# Reading an antibody interface on a DUF427 protein

A phenylalanine follows a cysteine and a proline in one loop of our target, a bacterial DUF427 domain-containing protein. Its ring offers a nonpolar surface to the binder, an antibody Fv. Every structure and binding effect described here is a computational prediction rather than a measurement.

Target: MAKGHTITIEQGTRRVRVVRDGRVLADSARPLVLRETGCPVRYYLPAEDVRLDLLTPSGTHTHCPFKGTASYWSLPDAPDLVWSYPDPKPDVAAIKGHLCFYEVEVE

Starting Fv: VH: EVQLVESGGDLVKPGGSLKLSCAASGFLFKYFDMSWVRQTPDKRLEWVATISYEDGSTYYPDSVKGRFTISRDNAKNTLYLQMSSLKSEDSAMYYCARSGPYIGDGFDYWGQGTLVTVSA VL: DIVMTQSPSSLTVTAGEKVTMSCTSSQSLFDDDWGVNFLTWYQQKPGQPPKVLIYWAEYRHSGVPDRFTGSGSGTDFTLTISSVQAEDLAVYYCQNMEYFPLTFGGGTKLELK

This is the structural model for those sequences.
Amino acid sequence: MAKGHTITIEQGTRRVRVVRDGRVLADSARPLVLRETGCPVRYYLPAEDVRLDLLTPSGTHTHCPFKGTASYWSLPDAPDLVWSYPDPKPDVAAIKGHLCFYEVEVE
Amino acid sequence: EVQLVESGGDLVKPGGSLKLSCAASGFLFKYFDMSWVRQTPDKRLEWVATISYEDGSTYYPDSVKGRFTISRDNAKNTLYLQMSSLKSEDSAMYYCARSGPYIGDGFDYWGQGTLVTVSA
Amino acid sequence: DIVMTQSPSSLTVTAGEKVTMSCTSSQSLFDDDWGVNFLTWYQQKPGQPPKVLIYWAEYRHSGVPDRFTGSGSGTDFTLTISSVQAEDLAVYYCQNMEYFPLTFGGGTKLELK
């Protein structure tokens, strides 16, 4: 039986941190939890909870028909580590301007 | 910025073995599925192998299954293809290819290829 | 195995003309879980590796000119170039991304007069 594709976004209640090489790149008590069929759970963090000053904007853009166009940020040893949807599609409007990392620590 | 550089292609005799390498840079290699695709002299493209980044699962078409092994070393940002029991039909340009960030979106970056010739 | 069939095998056109080429699959490439067709188009210029043009049958990859349009659904797909330019000389391949093995079509070669 085929499953439909779905995206759900919920206000998370658990603290999420991103630590790399001993530095805290992000620390949020208010992550958005995005669940998408066939995908790992993703945590979209408010920009104010992310150390954007430690990250370099990338020229990389990717396109998702369900979420929109993603913009990326890098570290010298971690290209395109972080992404965001500055103008997301209506169904996922809540993640606008939030940043997402490949891996996070959920406390 | 994404770069994929294949090496290890050579002239080998039927029944021989060869190991191809693909050095990756400009992206977080460990978060991407990686594949080998070959182009035969008649210009047909044939998918050869895929390795999943999430669980390391490997996939092959019947034409190479049991003879070829795809592997990766995330610490070295390197993809490998171990080929054995080579046949003349395996003669091709072998490309290293990266899956795009979205499921089913194809191979968004390819290397320049490395040539394998199997001839008596 | 899914058989991917491309037609015509070659086209010769004048710069500025509209070009349409076909790709058909022996089974539907519509993925029920994602609600899209897992069909990819590639461009391969002479002496170069393939380059992705269109994913999910209709979505242009970043940097692909808007003269390239993918369309179709299920088993029947079309790549259209609205006004062919000299740099569009290439072989165009479609690929099944829905089912292993990930089979390619035989290609359509585009030439200019």

Numbering runs sequentially along each chain, without a standard antibody scheme. Each design is compared with the parent, the best design so far.

## The interface tyrosines

We begin with heavy-chain Y102R and light-chain Y59D. Heavy-chain Tyr102, in CDR-H3, lies along target Thr62, His63 and Cys64 and hydrogen-bonds to Thr62 and Tyr85, while light-chain Tyr59 rests against target Pro65. Predicted affinity is far lower. No reliable pose emerges, so we can only infer that charges substitute poorly for one or both rings.

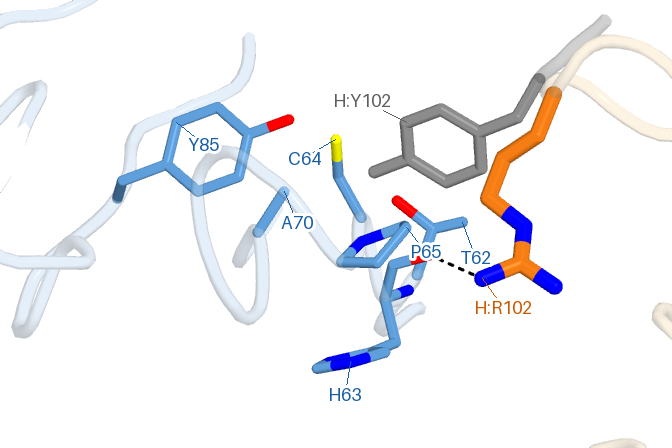
Heavy-chain Y102R near target Thr62, His63, Cys64 and Tyr85, with the old side chain gray, the new one orange and target residues blue. Throughout, dashed lines are the polar contacts of just the one model drawn; a bond that most other predictions lack is treated as absent in the text.

Heavy-chain Y31K and F32L both lie in CDR-H1. Tyr31 contacts target Tyr102 and Glu103, hydrogen-bonding to the latter, whereas Phe32 only grazes target Tyr102. This design severely underperforms in silico. Its placement is uncertain; lost aromatic packing may outweigh any attraction between lysine and glutamate.

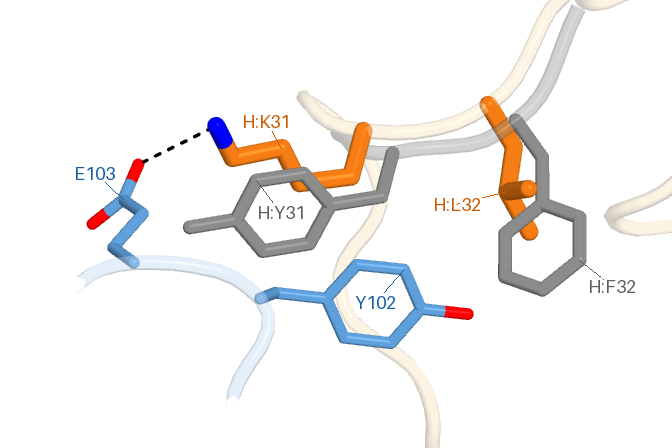
Heavy-chain Y31K and F32L beside target Tyr102 and Glu103.

Heavy-chain Y31L changes the same tyrosine, together with light-chain D33L, where aspartate makes a backbone-to-backbone hydrogen bond with target His5. The pair is predicted to be very damaging. Again there is no trustworthy pose. Leucine cannot supply the tyrosine's hydrogen bond, but either edit could be responsible.

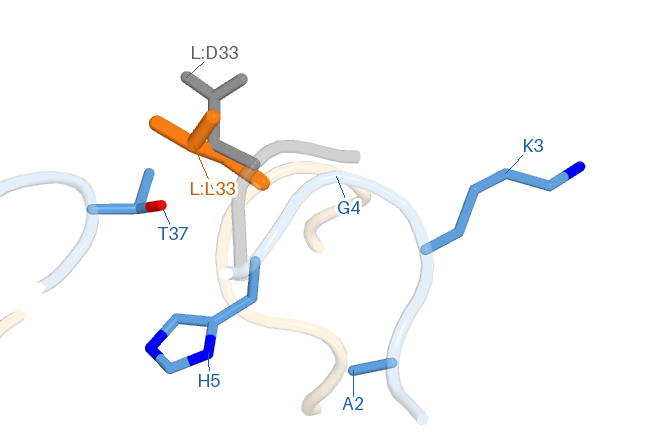
Light-chain D33L beside target Ala2 to His5 and Thr37.

## The light-chain loops

Light-chain D33W alters that His5-bonded position alone. The result is a poorer predicted binder. Tryptophan keeps the backbone bond and adds contact with target Gly4 and Thr37, so the contacts do not explain the decline. A small, charged residue may simply suit this CDR-L1 position better.

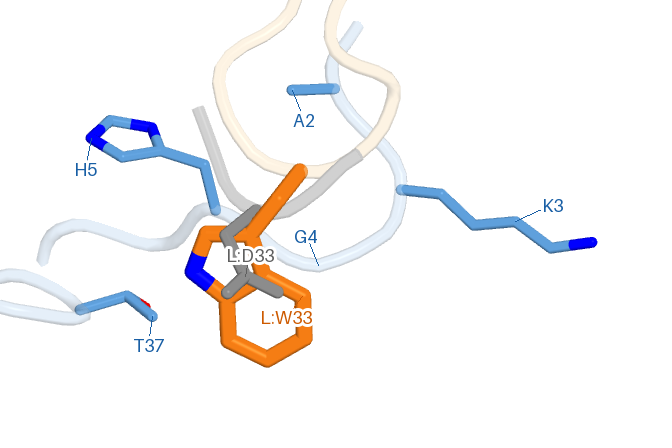
Light-chain D33W beside target Gly4, His5 and Thr37.

The next design pairs heavy-chain Y53F with light-chain W34Y. Tyr53 brushes target Pro40 and Arg42, and Trp34 lies against target His5, Glu36, Cys39 and Phe66. The edits are predicted to be tolerated, with little change, and the parent stays. Phe53 makes no lasting contact, while Tyr34 meets target His5, Thr37 and Gly38, suggesting room for either aromatic ring.

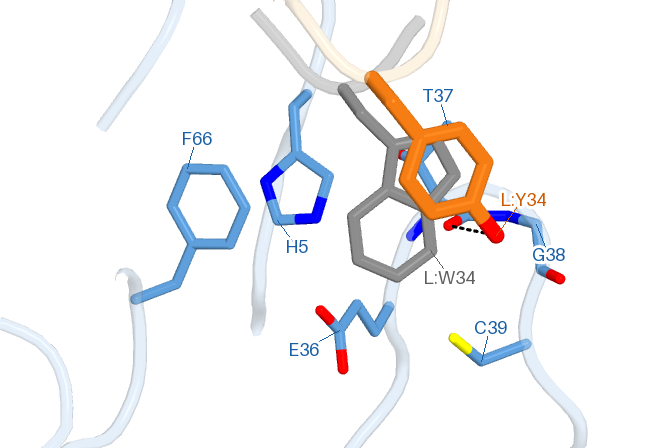
Light-chain W34Y among target His5, Glu36 to Cys39 and Phe66.

Light-chain S62W replaces a CDR-L2 serine that scarcely reaches target His61 and His63. It outperforms the parent in silico and is carried forward. Tryptophan settles against target His61 and Thr69, probably covering strand surface that serine is too short to use. Because the edit comes alone, it earns the credit.

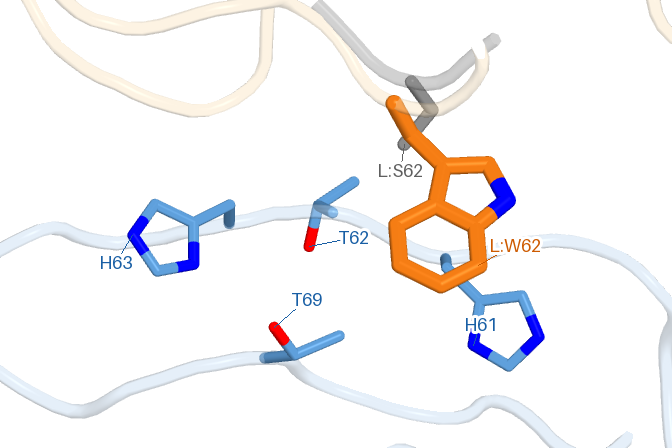
Light-chain S62W near target His61, His63 and Thr69.

## CDR-H1 and the central contacts

Consider heavy-chain L28I with Y31Q. Leu28 touches target Ala78, Pro79, Leu81 and Tyr102, and Tyr31 engages target Tyr102 and Glu103. Predicted affinity is lower. Isoleucine loses Ala78 and Pro79; glutamine keeps the Glu103 hydrogen bond but packs only against Tyr102. Although heavy-chain Lys30 gains a salt bridge to Glu103, among other shifts, the reduced packing plausibly matters more.

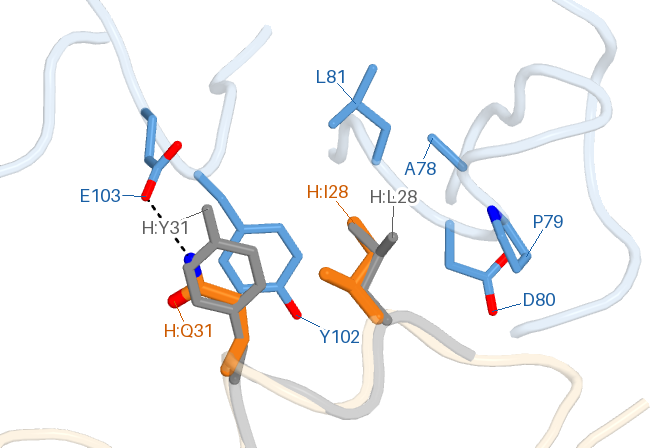
Heavy-chain L28I and Y31Q near target Ala78, Pro79, Leu81, Tyr102 and Glu103.

Now take heavy-chain S52D and Y102F. Ser52 has no persistent target contact, while the tyrosine lines target Thr62 to Cys64 and hydrogen-bonds to Thr62. Predicted affinity is essentially unchanged, and neither edit is kept. Asp52 remains unengaged, and phenylalanine preserves the packing without the bond. The ring seems more important than its hydroxyl, though a new backbone bond between light-chain Asp32 and target Gly4 could compensate.

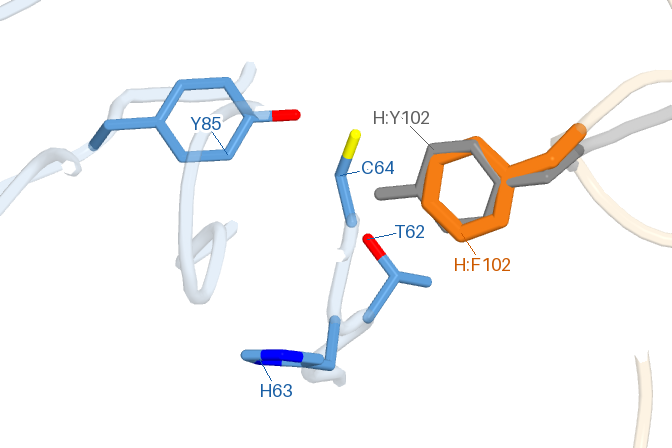
Heavy-chain Y102F beside target Thr62, His63, Cys64 and Tyr85.

Light-chain V36D changes a valine in slight contact with target Phe66. This design underperforms in silico. Aspartate makes no stable contact, and its carboxylate, which prefers water, probably suits the neighbouring nonpolar ring poorly.

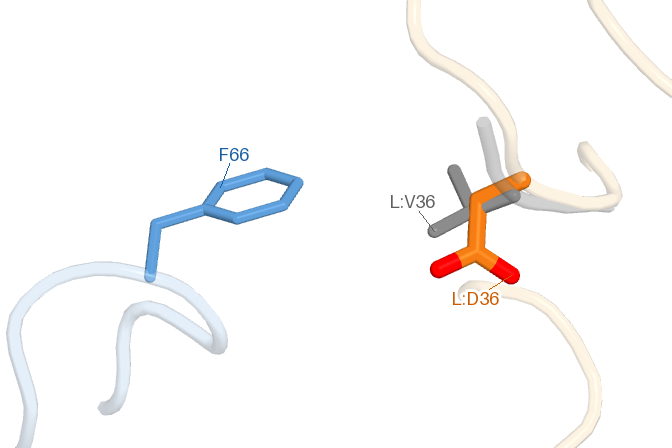
Light-chain V36D beside target Phe66.

Heavy-chain G26R puts a long side chain where glycine skims target Pro79 and Asp80. The edit is predicted to be damaging. Arginine only skims the same residues, forming no salt bridge, and heavy-chain Tyr102 loses its hydrogen bond to target Thr62. The local contacts offer no clear cause.

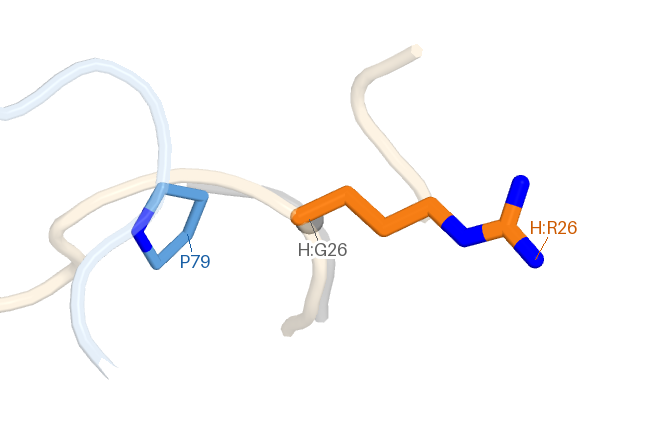
Heavy-chain G26R near target Pro79.

## Around the target loops

Heavy-chain E54R arrives with light-chain Y55E. Glu54, in CDR-H2, has no regular target partner, whereas the framework residue Tyr55 touches target Pro65 and hydrogen-bonds to the His63 backbone. This is a better predicted binder, and it becomes the parent. Arg54 hydrogen-bonds to the backbone of target Gly38 and leans on Pro40, while Glu55 disengages.

Elsewhere, heavy-chain Tyr102 bonds to target Tyr85, and light-chain Asp33 and Tyr59 gain contact with target Gly4 and His63, respectively. Light-chain Trp34 loses target Cys39, and light-chain Trp56 loses Phe66. Arginine's reach and hydrogen-bond donors offer a plausible explanation for the gain, but neither edit is tested alone.

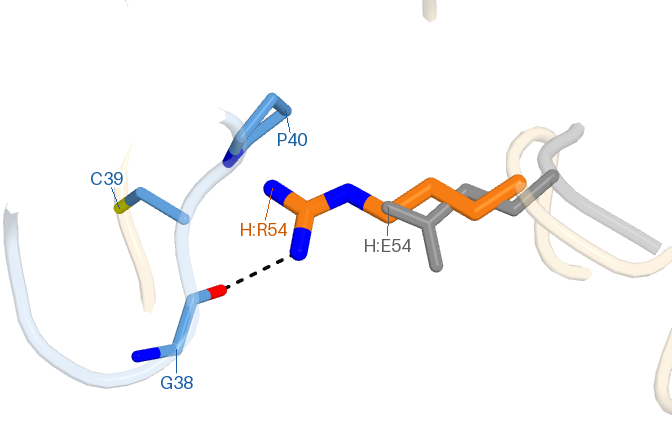
Heavy-chain E54R beside target Gly38, Cys39 and Pro40.

Heavy-chain Y31L returns, now with light-chain W34N. In this parent, Tyr31 still engages target Tyr102 and Glu103, and Trp34 covers target His5, Thr37 and Phe66. The design is a much poorer predicted binder. Leucine retains only target Tyr102, asparagine offers just a hydrogen bond to His5, and light-chain Asp33 loses target Gly4. Removing both rings likely sacrifices too much packing, though their shares cannot be separated.

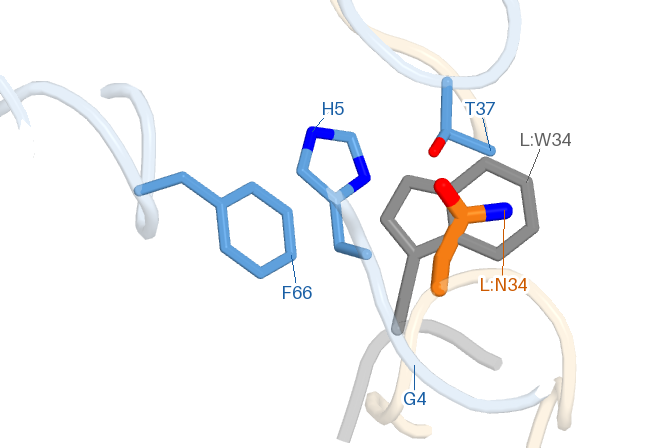
Light-chain W34N near target Gly4, His5, Thr37 and Phe66.

Heavy-chain D105E and light-chain V36L each add a carbon. Asp105 lacks a consistent target contact, and Val36 now sits against target Phe66. The combination is predicted to be advantageous, so both edits carry forward. Glu105 stays unengaged, but leucine reaches target Pro65 as well as Phe66. Better nonpolar coverage is the likely reason, consistent with the aspartate result at position 36, although Glu105 may contribute.

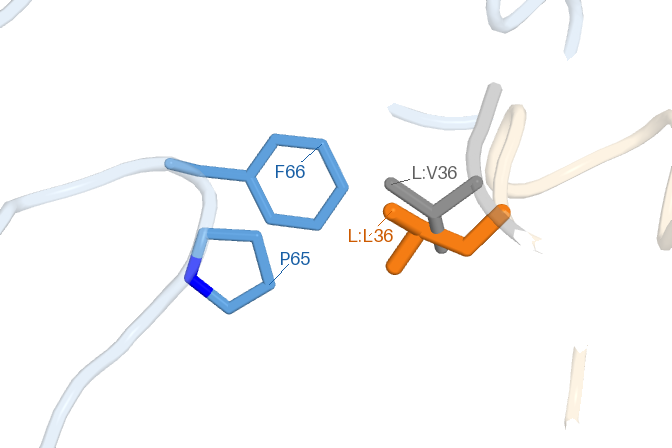
Light-chain V36L beside target Pro65 and Phe66.

In heavy-chain G26D with light-chain M97L, the glycine borders target Pro79 and Asp80, and the methionine makes no sustained contact. The design performs about like its parent in silico and is not kept. Asp26 just grazes Pro79 and Leu97 stays unengaged, so the interface appears little altered.

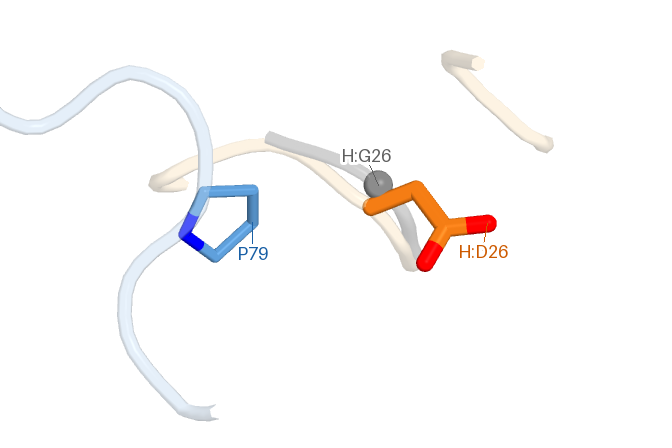
Heavy-chain G26D near target Pro79.

Light-chain F100I changes a CDR-L3 phenylalanine with no enduring target contact. Predicted affinity stays about level, and the parent stands. Isoleucine also remains clear of the target, which presumably explains the indifference.

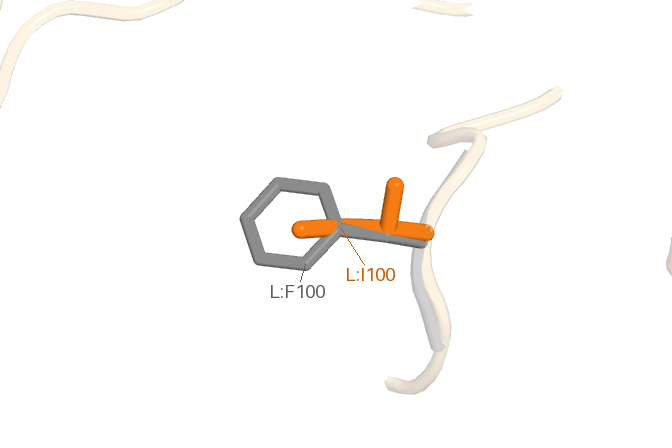
Light-chain F100I, with no target residue close enough to draw.

## The whole interface

The best design carries heavy-chain E54R and D105E with light-chain V36L, Y55E and S62W. It is a far better predicted binder than the starting Fv, and its interface is modelled with confidence.

Final Fv: VH: EVQLVESGGDLVKPGGSLKLSCAASGFLFKYFDMSWVRQTPDKRLEWVATISYRDGSTYYPDSVKGRFTISRDNAKNTLYLQMSSLKSEDSAMYYCARSGPYIGEGFDYWGQGTLVTVSA VL: DIVMTQSPSSLTVTAGEKVTMSCTSSQSLFDDDWGLNFLTWYQQKPGQPPKVLIEWAEYRHWGVPDRFTGSGSGTDFTLTISSVQAEDLAVYYCQNMEYFPLTFGGGTKLELK

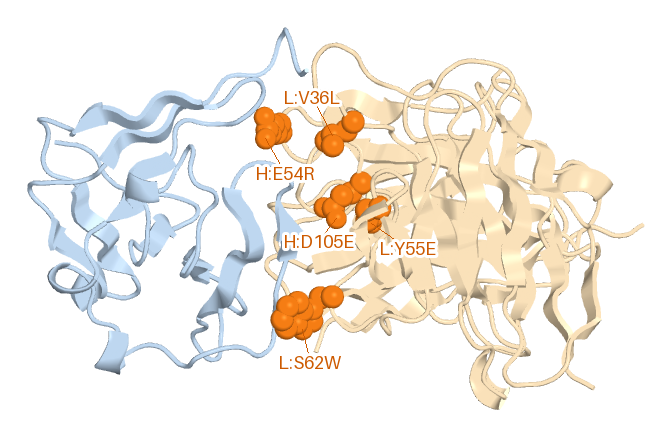
The final complex, with the target pale blue, the binder pale orange and side chains that differ from the start as orange spheres.

What does this target want? On the heavy chain, the predictions favor an aromatic ring at position 102 along target Thr62 to Cys64, Leu28 against the patch around target Pro79 and Leu81, and Tyr31 beside target Tyr102 and Glu103. Every design replacing Tyr31 fares worse, though always with a second edit. Arginine at 54 appears well suited to the target Gly38 backbone and Pro40.

On the light chain, they favor tryptophan at 62 over target His61 and Thr69, an aromatic at 34 near target His5, and leucine at 36 against target Pro65 and Phe66. Trp56 and Tyr59 add cover over target Pro65 and His63, while Asp32 and Asp33 bond through their backbones to the target's N-terminal segment.

The predictions discourage aspartate at light-chain 36, large hydrophobic residues at light-chain 33, arginine at heavy-chain 26, and trading the rings at heavy-chain 31 and 102 or light-chain 34 for nonaromatic side chains.